# Mutations in a nanobody against a transcriptional regulator from Ignatzschineria

The target was a transcriptional regulator from Ignatzschineria, possibly one domain of it, and the binder was a nanobody; residues are numbered sequentially along each chain.

Target sequence: MEKEYLLKAIDVAGGQSQLASALSIKQGHVAMWVHRDKKAPPAEYVLKIEELTGISRHKLRPDVFGEEERGLNDRHD

Starting nanobody, the first baseline: QVQLVESGGGLVQAGGSLRLSCTASGYATGKATFAWYRQAPGKERELVAAILANGFKDYADSVKGRFTISRDNTKNTVSLQMDSLKPEDTAVYYCNARYVDPYSDKLYEFWGQGTQVTVSS

Here is the predicted structure of the unmutated complex.
Amino acid sequence: MEKEYLLKAIDVAGGQSQLASALSIKQGHVAMWVHRDKKAPPAEYVLKIEELTGISRHKLRPDVFGEEERGLNDRHD
Amino acid sequence: QVQLVESGGGLVQAGGSLRLSCTASGYATGKATFAWYRQAPGKERELVAAILANGFKDYADSVKGRFTISRDNTKNTVSLQMDSLKPEDTAVYYCNARYVDPYSDKLYEFWGQGTQVTVSS
């Protein structure tokens, strides 16, 4: 459960209306996702949000896609 | 960090065309949302066009059908083709980039210096 990745996706897309437009849904649907306790998008939108914003499916919904493998402070370049 | 450098501004007669270019340097920009904003004297800065990481494009209503945003990831360049220019398009145009770093999870936002576009009647 990672907090605020939906909010970061919204910010990267330029706002709730902009993300909704890119997903072909109404802004109110995106607003409703923000009201959820976990502030996470529905699973069916996660792959599209990842495509649009670059924010990993594993961060958006780890309960569905699993956690990313991370070493302590490892960087990969 | 990402640095954004705009070019392509200038003076043009109404009905003319300009192509703005923004070159990004630094961290990989393929995952960024790029956008063009503009600010006319006495007005607030406004979104003109945006291109998301997967290529989705969005435009302000005032420029739809006249402006086209594009990106070339091999050159790290984002462009704004501006056709059928009107005097009301006169503004300083700014390149903008936003992304979340996958390792730090921080949201980053970068702005260019701006390039002047002046459309004479």

All structures and outcomes reported here are computed predictions; none was measured in an experiment.

## 1. Tyr103 to Asn

For the design carrying Tyr103 to Asn, association with the target was predicted to be on par with the baseline, which was kept. Tyr103, in the binder's CDR3, had packed against target Arg75 and His76. Asn103 made no lasting contact with the target. The lost packing probably contributed little to the predicted binding.

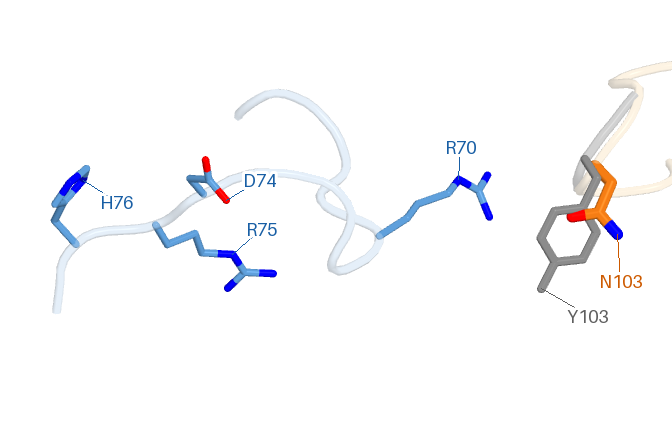
Close-up of Tyr103 to Asn, with the old side chain in gray, the new one in orange, and target residues Arg70, Asp74, Arg75 and His76 in blue. Only one of the repeated predictions is pictured each time, with dashes for its possible hydrogen bonds; some don't hold up in repeat predictions, and the text doesn't count them.

## 2. Asp105 to Ser

The Asp105 to Ser design behaved as a compromised binder in the prediction, and the baseline stayed in place. Asp105, in CDR3, had formed a salt bridge with target Lys59, hydrogen-bonded to and packed on target Tyr5, and made a hydrogen bond to target Lys8 through its own backbone. The serine variant could not be placed reliably, so its contacts are unknown. Serine carries no negative charge to pair with Lys59, which may account for the loss.

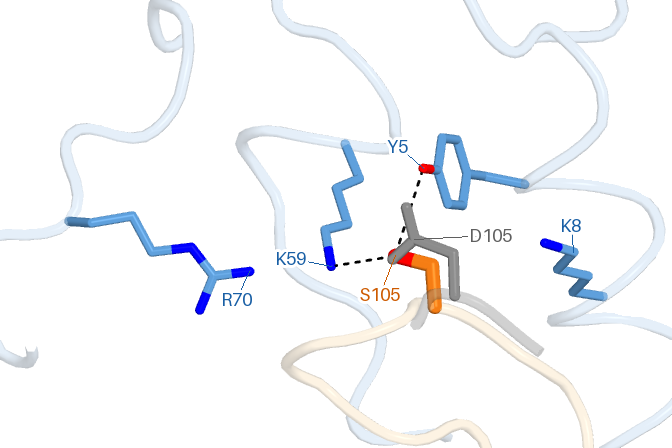
Close-up of Asp105 to Ser, with target residues Tyr5, Lys8, Lys59 and Arg70.

## 3. Ala53 to Asn and Asn54 to Thr

Binding to the target after these two CDR2 mutations was predicted to be reduced, tentatively, and the baseline was retained. In it, Ala53 and Asn54 had formed backbone-to-backbone hydrogen bonds with target Leu52 and Glu51 respectively, and Asn54 had also packed on both target residues. The model did not settle on a dependable arrangement for the variant. Whether those backbone bonds survived is therefore unknown, and the two mutations cannot be separated.

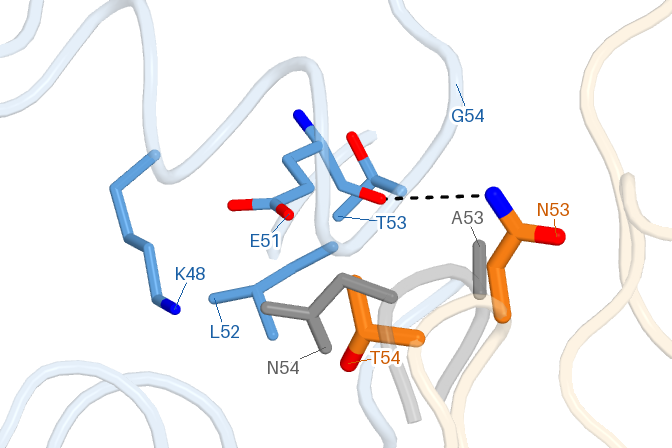
Close-up of Ala53 to Asn and Asn54 to Thr, with target residues Lys48, Glu51, Leu52, Thr53 and Gly54.

## 4. Lys31 to Leu, Tyr99 to Ile, Pro102 to Ile and Asp105 to Glu

Of the baseline and this four-mutation design, the better predicted binder was the baseline, by a wide margin, and it was carried forward. In CDR1, Lys31 had packed on target Gly54. In CDR3, Tyr99 had made only slight contact with target Val12, Pro102 had supplied a backbone hydrogen bond to target Lys59, and Asp105 had held its contacts with Tyr5, Lys8 and Lys59. No trustworthy pose was available for the variant. Glu105 kept the negative charge, so charge loss at that position cannot be the explanation, and the result cannot be assigned to any one mutation.

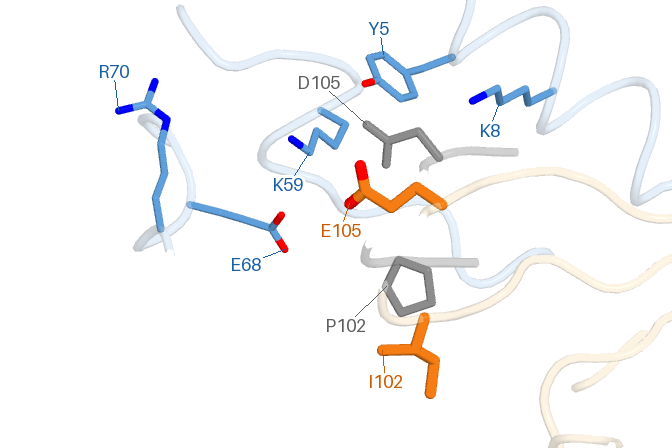
Close-up of Asp105 to Glu and Pro102 to Ile, with target residues Tyr5, Lys8, Lys59, Glu68 and Arg70.

## 5. Asn54 to Asp and Arg98 to Asn

For the design carrying Asn54 to Asp and Arg98 to Asn, association with the target was predicted to be strongly disfavored relative to the baseline, which remained unchanged. Asn54, in CDR2, had bonded to and packed on target Glu51. Arg98, in CDR3, had formed a salt bridge with target Asp11 and a side-chain hydrogen bond to its backbone. The new interface was not predicted with confidence. Charge offers a plausible reason: Asp54 placed a negative charge near Glu51, while Asn98 removed the positive charge facing Asp11. The pair does not show which change mattered more.

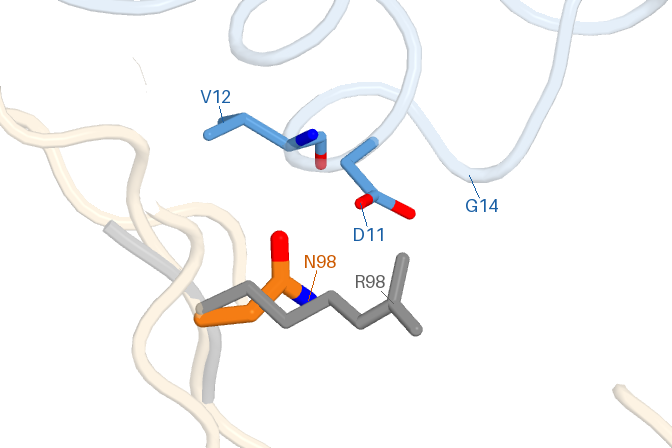
Close-up of Arg98 to Asn, with the variant laid onto the earlier design's pose and target residues Asp11, Val12 and Gly14 drawn.

## 6. Tyr99 to Trp

The Tyr99 to Trp design behaved as an improved binder in the prediction and became the new baseline. Both the old tyrosine and the new tryptophan, in CDR3, made only marginal contact with target Val12. Tryptophan is a larger aromatic residue, but the listed contacts did not change and do not explain the gain.

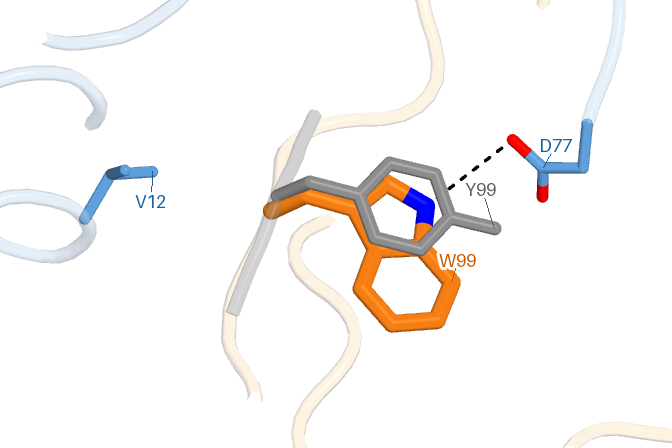
Close-up of Tyr99 to Trp, with target residues Val12 and Asp77.

## 7. Asn54 to Thr and Tyr103 to Phe

Binding to the target after this pair of mutations was predicted to be greatly reduced, tentatively, so the Trp99 baseline stood. Thr54 still packed on target Glu51 and Leu52, as Asn54 had. Tyr103 had hydrogen-bonded to the backbone of target Asn73 and packed on target His76, whereas Phe103 held no steady contact. Phenylalanine lacks the tyrosine hydroxyl, which could explain the lost hydrogen bond. Elsewhere on the binder, Ala53 lost its backbone bond with target Leu52, Phe56 its packing on Leu52, and Val100 its packing on target Lys8. The cause of the large drop remains shared between the two mutations.

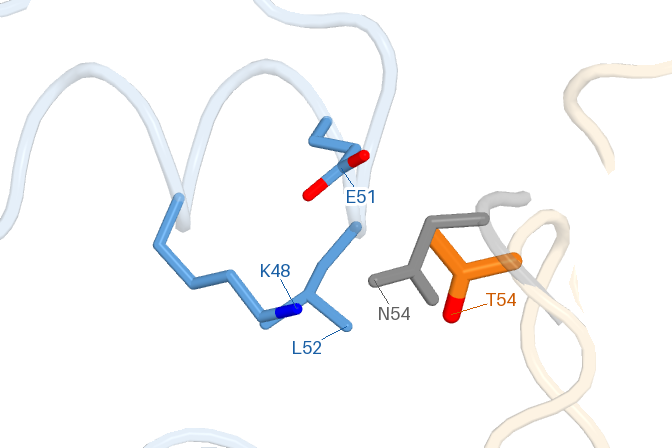
Close-up of Asn54 to Thr, with target residues Lys48, Glu51 and Leu52.

## 8. Leu52 to Gly and Ala53 to Val

Of the baseline and the design with these two CDR2 mutations, the better predicted binder was the baseline, which was kept. The binder's Leu52 had packed on target Ala13 and Leu52; Gly52 only grazed target Glu51 and Leu52. Val53 exchanged the backbone bond with target Leu52 for one with Glu51, and packed on target Gly54. Binder Thr33 switched its hydrogen bond from the backbone of target Val12 to that of Leu52 and lost its packing on Val12, while Asn54 no longer packed on Glu51. Glycine has no side chain to fill the space leucine occupied, a likely contributor to the weaker result.

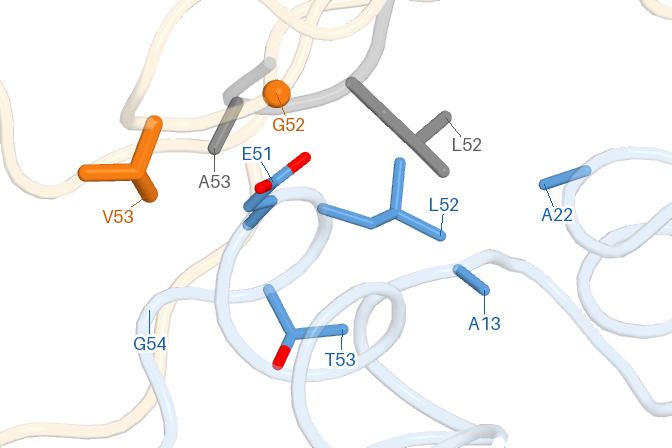
Close-up of Ala53 to Val and Leu52 to Gly, with target residues Ala13, Ala22, Glu51, Leu52, Thr53 and Gly54.

## 9. Ala28 to Ser and Phe56 to Trp

For the design carrying Ala28 to Ser and Phe56 to Trp, association with the target was predicted to be on par with the baseline, which did not change. Ala28, in CDR1, had made a fleeting contact with target Asp77 that Ser28 did not keep. In CDR2, Trp56 packed on target Ser21, Ala22 and Leu52, just as Phe56 had. One bulky aromatic replacing another probably left this contact much as it was.

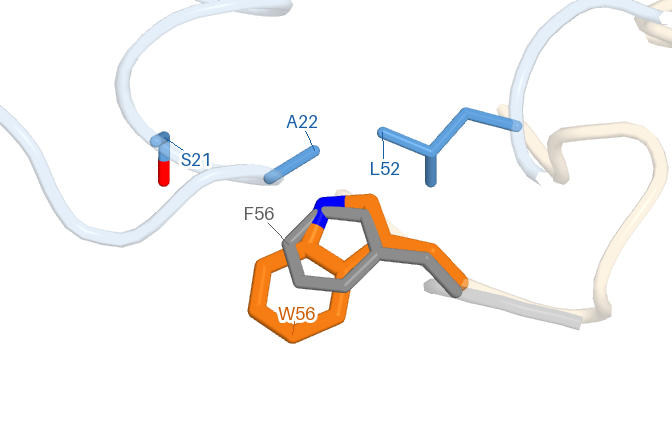
Close-up of Phe56 to Trp, with target residues Ser21, Ala22 and Leu52.

## 10. Ala53 to Arg, Trp99 to Pro, Asp101 to Tyr and Pro102 to Val

The design with these four mutations behaved as a severely compromised binder in the prediction, leaving the baseline in place. Ala53 had formed its backbone bond with target Leu52, Trp99 had lightly touched Val12, Asp101 had made no steady contact, and Pro102 had supplied its backbone bond to Lys59. The variant's position on the target was too uncertain to interpret. Pro99 also removed the aromatic side chain gained earlier, but the combination does not isolate its effect.

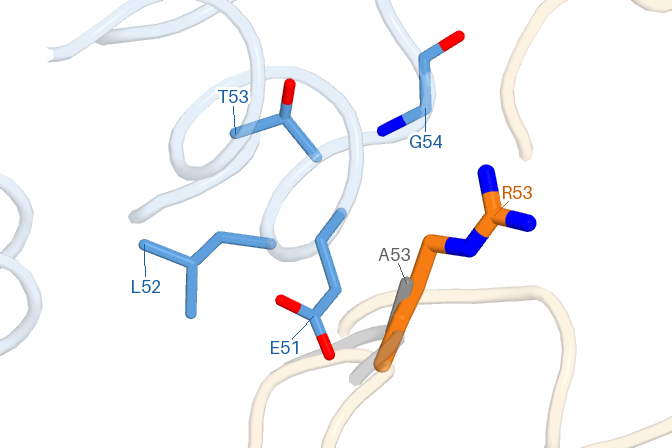
Close-up of Ala53 to Arg, with target residues Glu51, Leu52, Thr53 and Gly54.

## 11. Leu52 to Val

Binding to the target after Leu52 to Val was predicted to be greatly reduced, tentatively, and the baseline was retained. The binder's Leu52, in CDR2, had packed on target Ala13 and Leu52. No reliable pose showed what Val52 did instead. Valine is shorter than leucine and may have filled this apolar contact less well.

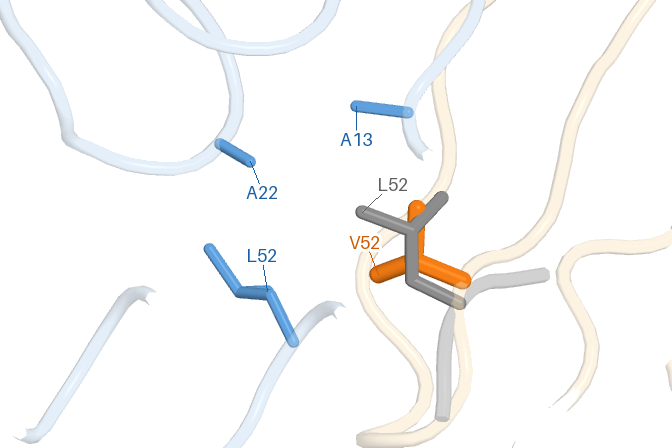
Close-up of Leu52 to Val, with target residues Ala13, Ala22 and Leu52.

## 12. Lys31 to Gln, Leu52 to Val, Arg98 to Phe and Val100 to Glu

Of the baseline and this four-mutation design, the better predicted binder was the baseline, by a large margin, and it was carried forward. The variant adopted a different pose. Gln31 lost the packing on target Gly54, and Val52 packed on target Thr53 instead of Ala13 and Leu52. Phe98 replaced a hydrogen bond to the backbone of Asp11 with packing on Lys8, Val12 and Ile55. Glu100 packed on Ile55, Ser56 and Lys59 and hydrogen-bonded to Ser56, but lay near target Glu68, where like charges may have been unfavorable. More contacts at individual positions did not make a better predicted binder.

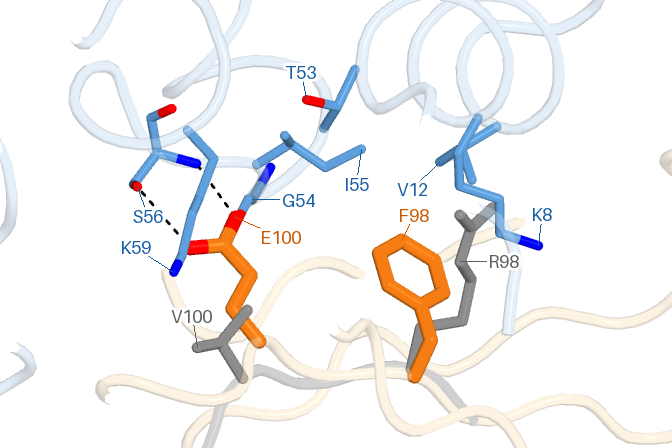
Close-up of Val100 to Glu and Arg98 to Phe, with the old binder laid onto the new pose and target residues Lys8, Val12, Thr53, Gly54, Ile55, Ser56 and Lys59 drawn.

## 13. Phe56 to Thr and Asp58 to Thr

For the design carrying Phe56 to Thr and Asp58 to Thr, association with the target was predicted to be favored over the baseline, and this design replaced it. Thr56, in CDR2, kept the packing on target Ala22 and Leu52 but lost that on Ser21. Asp58 had barely met target Gln18; Thr58 hydrogen-bonded to Gln18 and packed on Ala22. The new contacts at position 58 may have outweighed the smaller side chain at 56, though the two mutations were not tested apart.

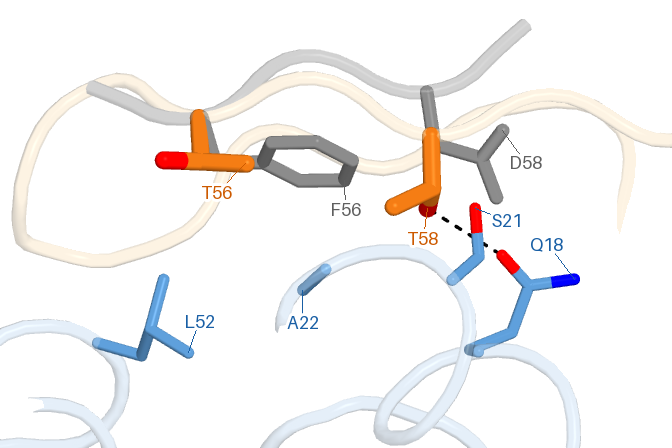
Close-up of Phe56 to Thr and Asp58 to Thr, with target residues Gln18, Ser21, Ala22 and Leu52.

## 14. Val100 to Leu and Asp105 to Phe

The Val100 to Leu and Asp105 to Phe design behaved as a severely compromised binder in the prediction, so the baseline stayed as it was. Val100 had packed on target Lys8 and Ile55, and Asp105 had kept its salt bridge with Lys59 and its contacts with Tyr5 and Lys8. The variant's pose was not dependable. Phe105 could not replace the negative charge opposite Lys59, a plausible reason for much of the loss, although Leu100 may also have contributed.

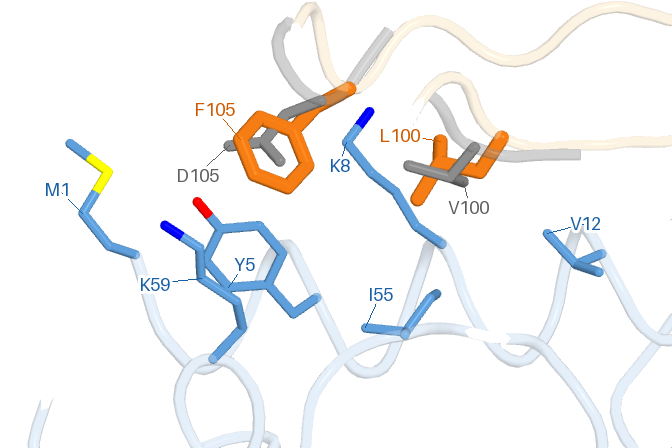
Close-up of Asp105 to Phe and Val100 to Leu, with target residues Met1, Tyr5, Lys8, Val12, Ile55 and Lys59.

## 15. Thr58 to Ser and Tyr103 to Lys

Binding to the target after Thr58 to Ser and Tyr103 to Lys was predicted to be greatly reduced, tentatively, and the baseline was kept. Ser58 retained the hydrogen bond to target Gln18 but lost the packing on Ala22. Tyr103 had packed on target Arg70, and Lys103 made no steady contact. A positive lysine would be poorly suited to a site beside Arg70, but the pair leaves the main cause open.

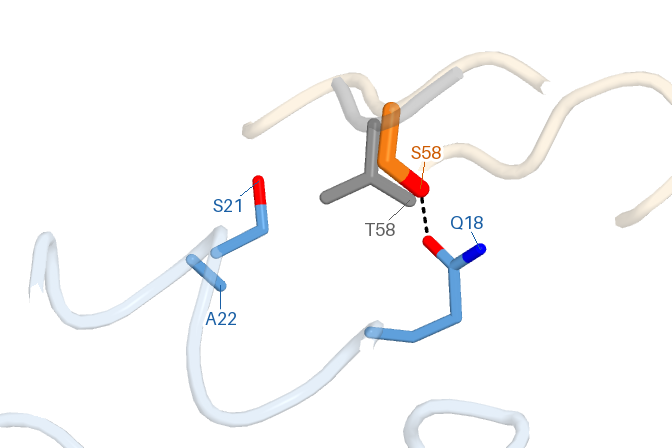
Close-up of Thr58 to Ser, with target residues Gln18, Ser21 and Ala22.

## 16. Thr33 to Arg, Leu52 to Tyr, Ala53 to Ile and Thr58 to Asn

Of the baseline and this four-mutation design, the better predicted binder was the new design, which became the baseline. Arg33, in CDR1, packed on target Val12 and Ala13 and hydrogen-bonded to Gln18 and the backbone of Ala13; Thr33 had contacted only Val12. In CDR2, Tyr52 kept the packing on Ala13 and Leu52, added Ala22, and hydrogen-bonded to the backbones of Ala13 and Gln18. Ile53 kept the backbone bond with target Leu52 and added packing on Leu52 and Thr53. Asn58 gave up the Gln18 bond but packed on Ser21 and Ala22. Binder Asn54 also gained a backbone bond with Glu51, and Leu107 packed on Val12. Larger side chains at 33, 52 and 53 probably helped by reaching more of the target, but their separate contributions are unknown.

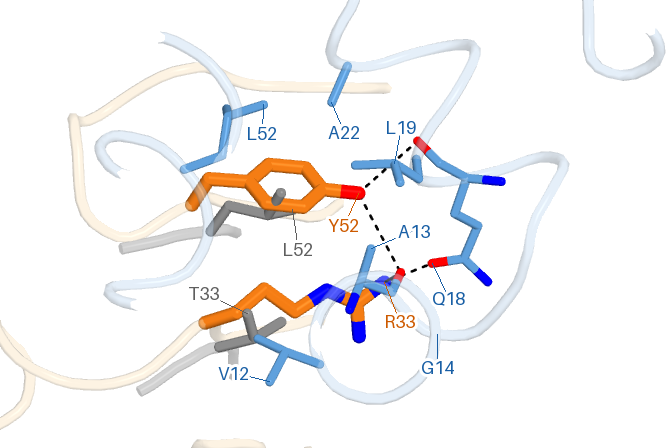
Close-up of Leu52 to Tyr and Thr33 to Arg, with target residues Val12, Ala13, Gly14, Gln18, Leu19, Ala22 and Leu52.

## The final design

This last design was the best overall, predicted to be far better than the starting nanobody. It carried Thr33 to Arg, Leu52 to Tyr, Ala53 to Ile, Phe56 to Thr, Asp58 to Asn and Tyr99 to Trp.

Final sequence: QVQLVESGGGLVQAGGSLRLSCTASGYATGKARFAWYRQAPGKERELVAAIYINGTKNYADSVKGRFTISRDNTKNTVSLQMDSLKPEDTAVYYCNARWVDPYSDKLYEFWGQGTQVTVSS

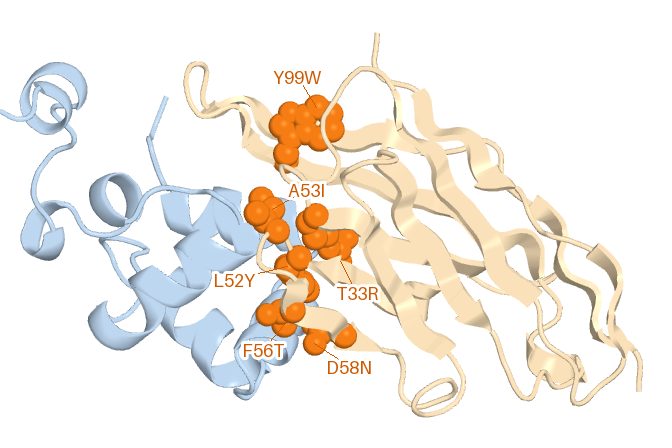
The whole final complex, with the target in pale blue, the binder in pale orange, and the side chains that differ from the start shown as orange spheres.

## What this target wants from a binder

The predictions favor a CDR2 that fits closely against target Ala13, Ala22 and Leu52. Binder position 52 needs a side chain with reach: leucine served and tyrosine appeared in the best design, whereas valine alone was strongly disfavored. Position 53 seems to work through its backbone bond with target Leu52. Isoleucine was accepted there within a successful group, while asparagine, valine and arginine appeared only in weaker combinations. Asn54 is best kept, although its replacements were never tested alone. Position 56 does not require a large aromatic, and position 58 accommodated threonine or asparagine in improved designs.

In CDR3, the predictions favor Asp105 for its contacts with target Tyr5, Lys8 and Lys59; serine alone was worse, and glutamate and phenylalanine each appeared in much weaker combinations. Arg98, facing target Asp11, also looks worth keeping, as do Val100 and Pro102, but the evidence for these three comes only from combined mutations. Tryptophan at position 99 was favored on its own, for reasons the contacts do not reveal. Position 103 tolerated asparagine in the starting design, while phenylalanine and lysine appeared only in losing pairs. In CDR1, arginine at 33 suits the surface around Val12, Ala13 and Gln18, again as part of a group.

The changes to avoid are shortening residue 52, removing the negative charge at 105 and, more tentatively, placing like charges beside target Glu51, Glu68 or Arg70.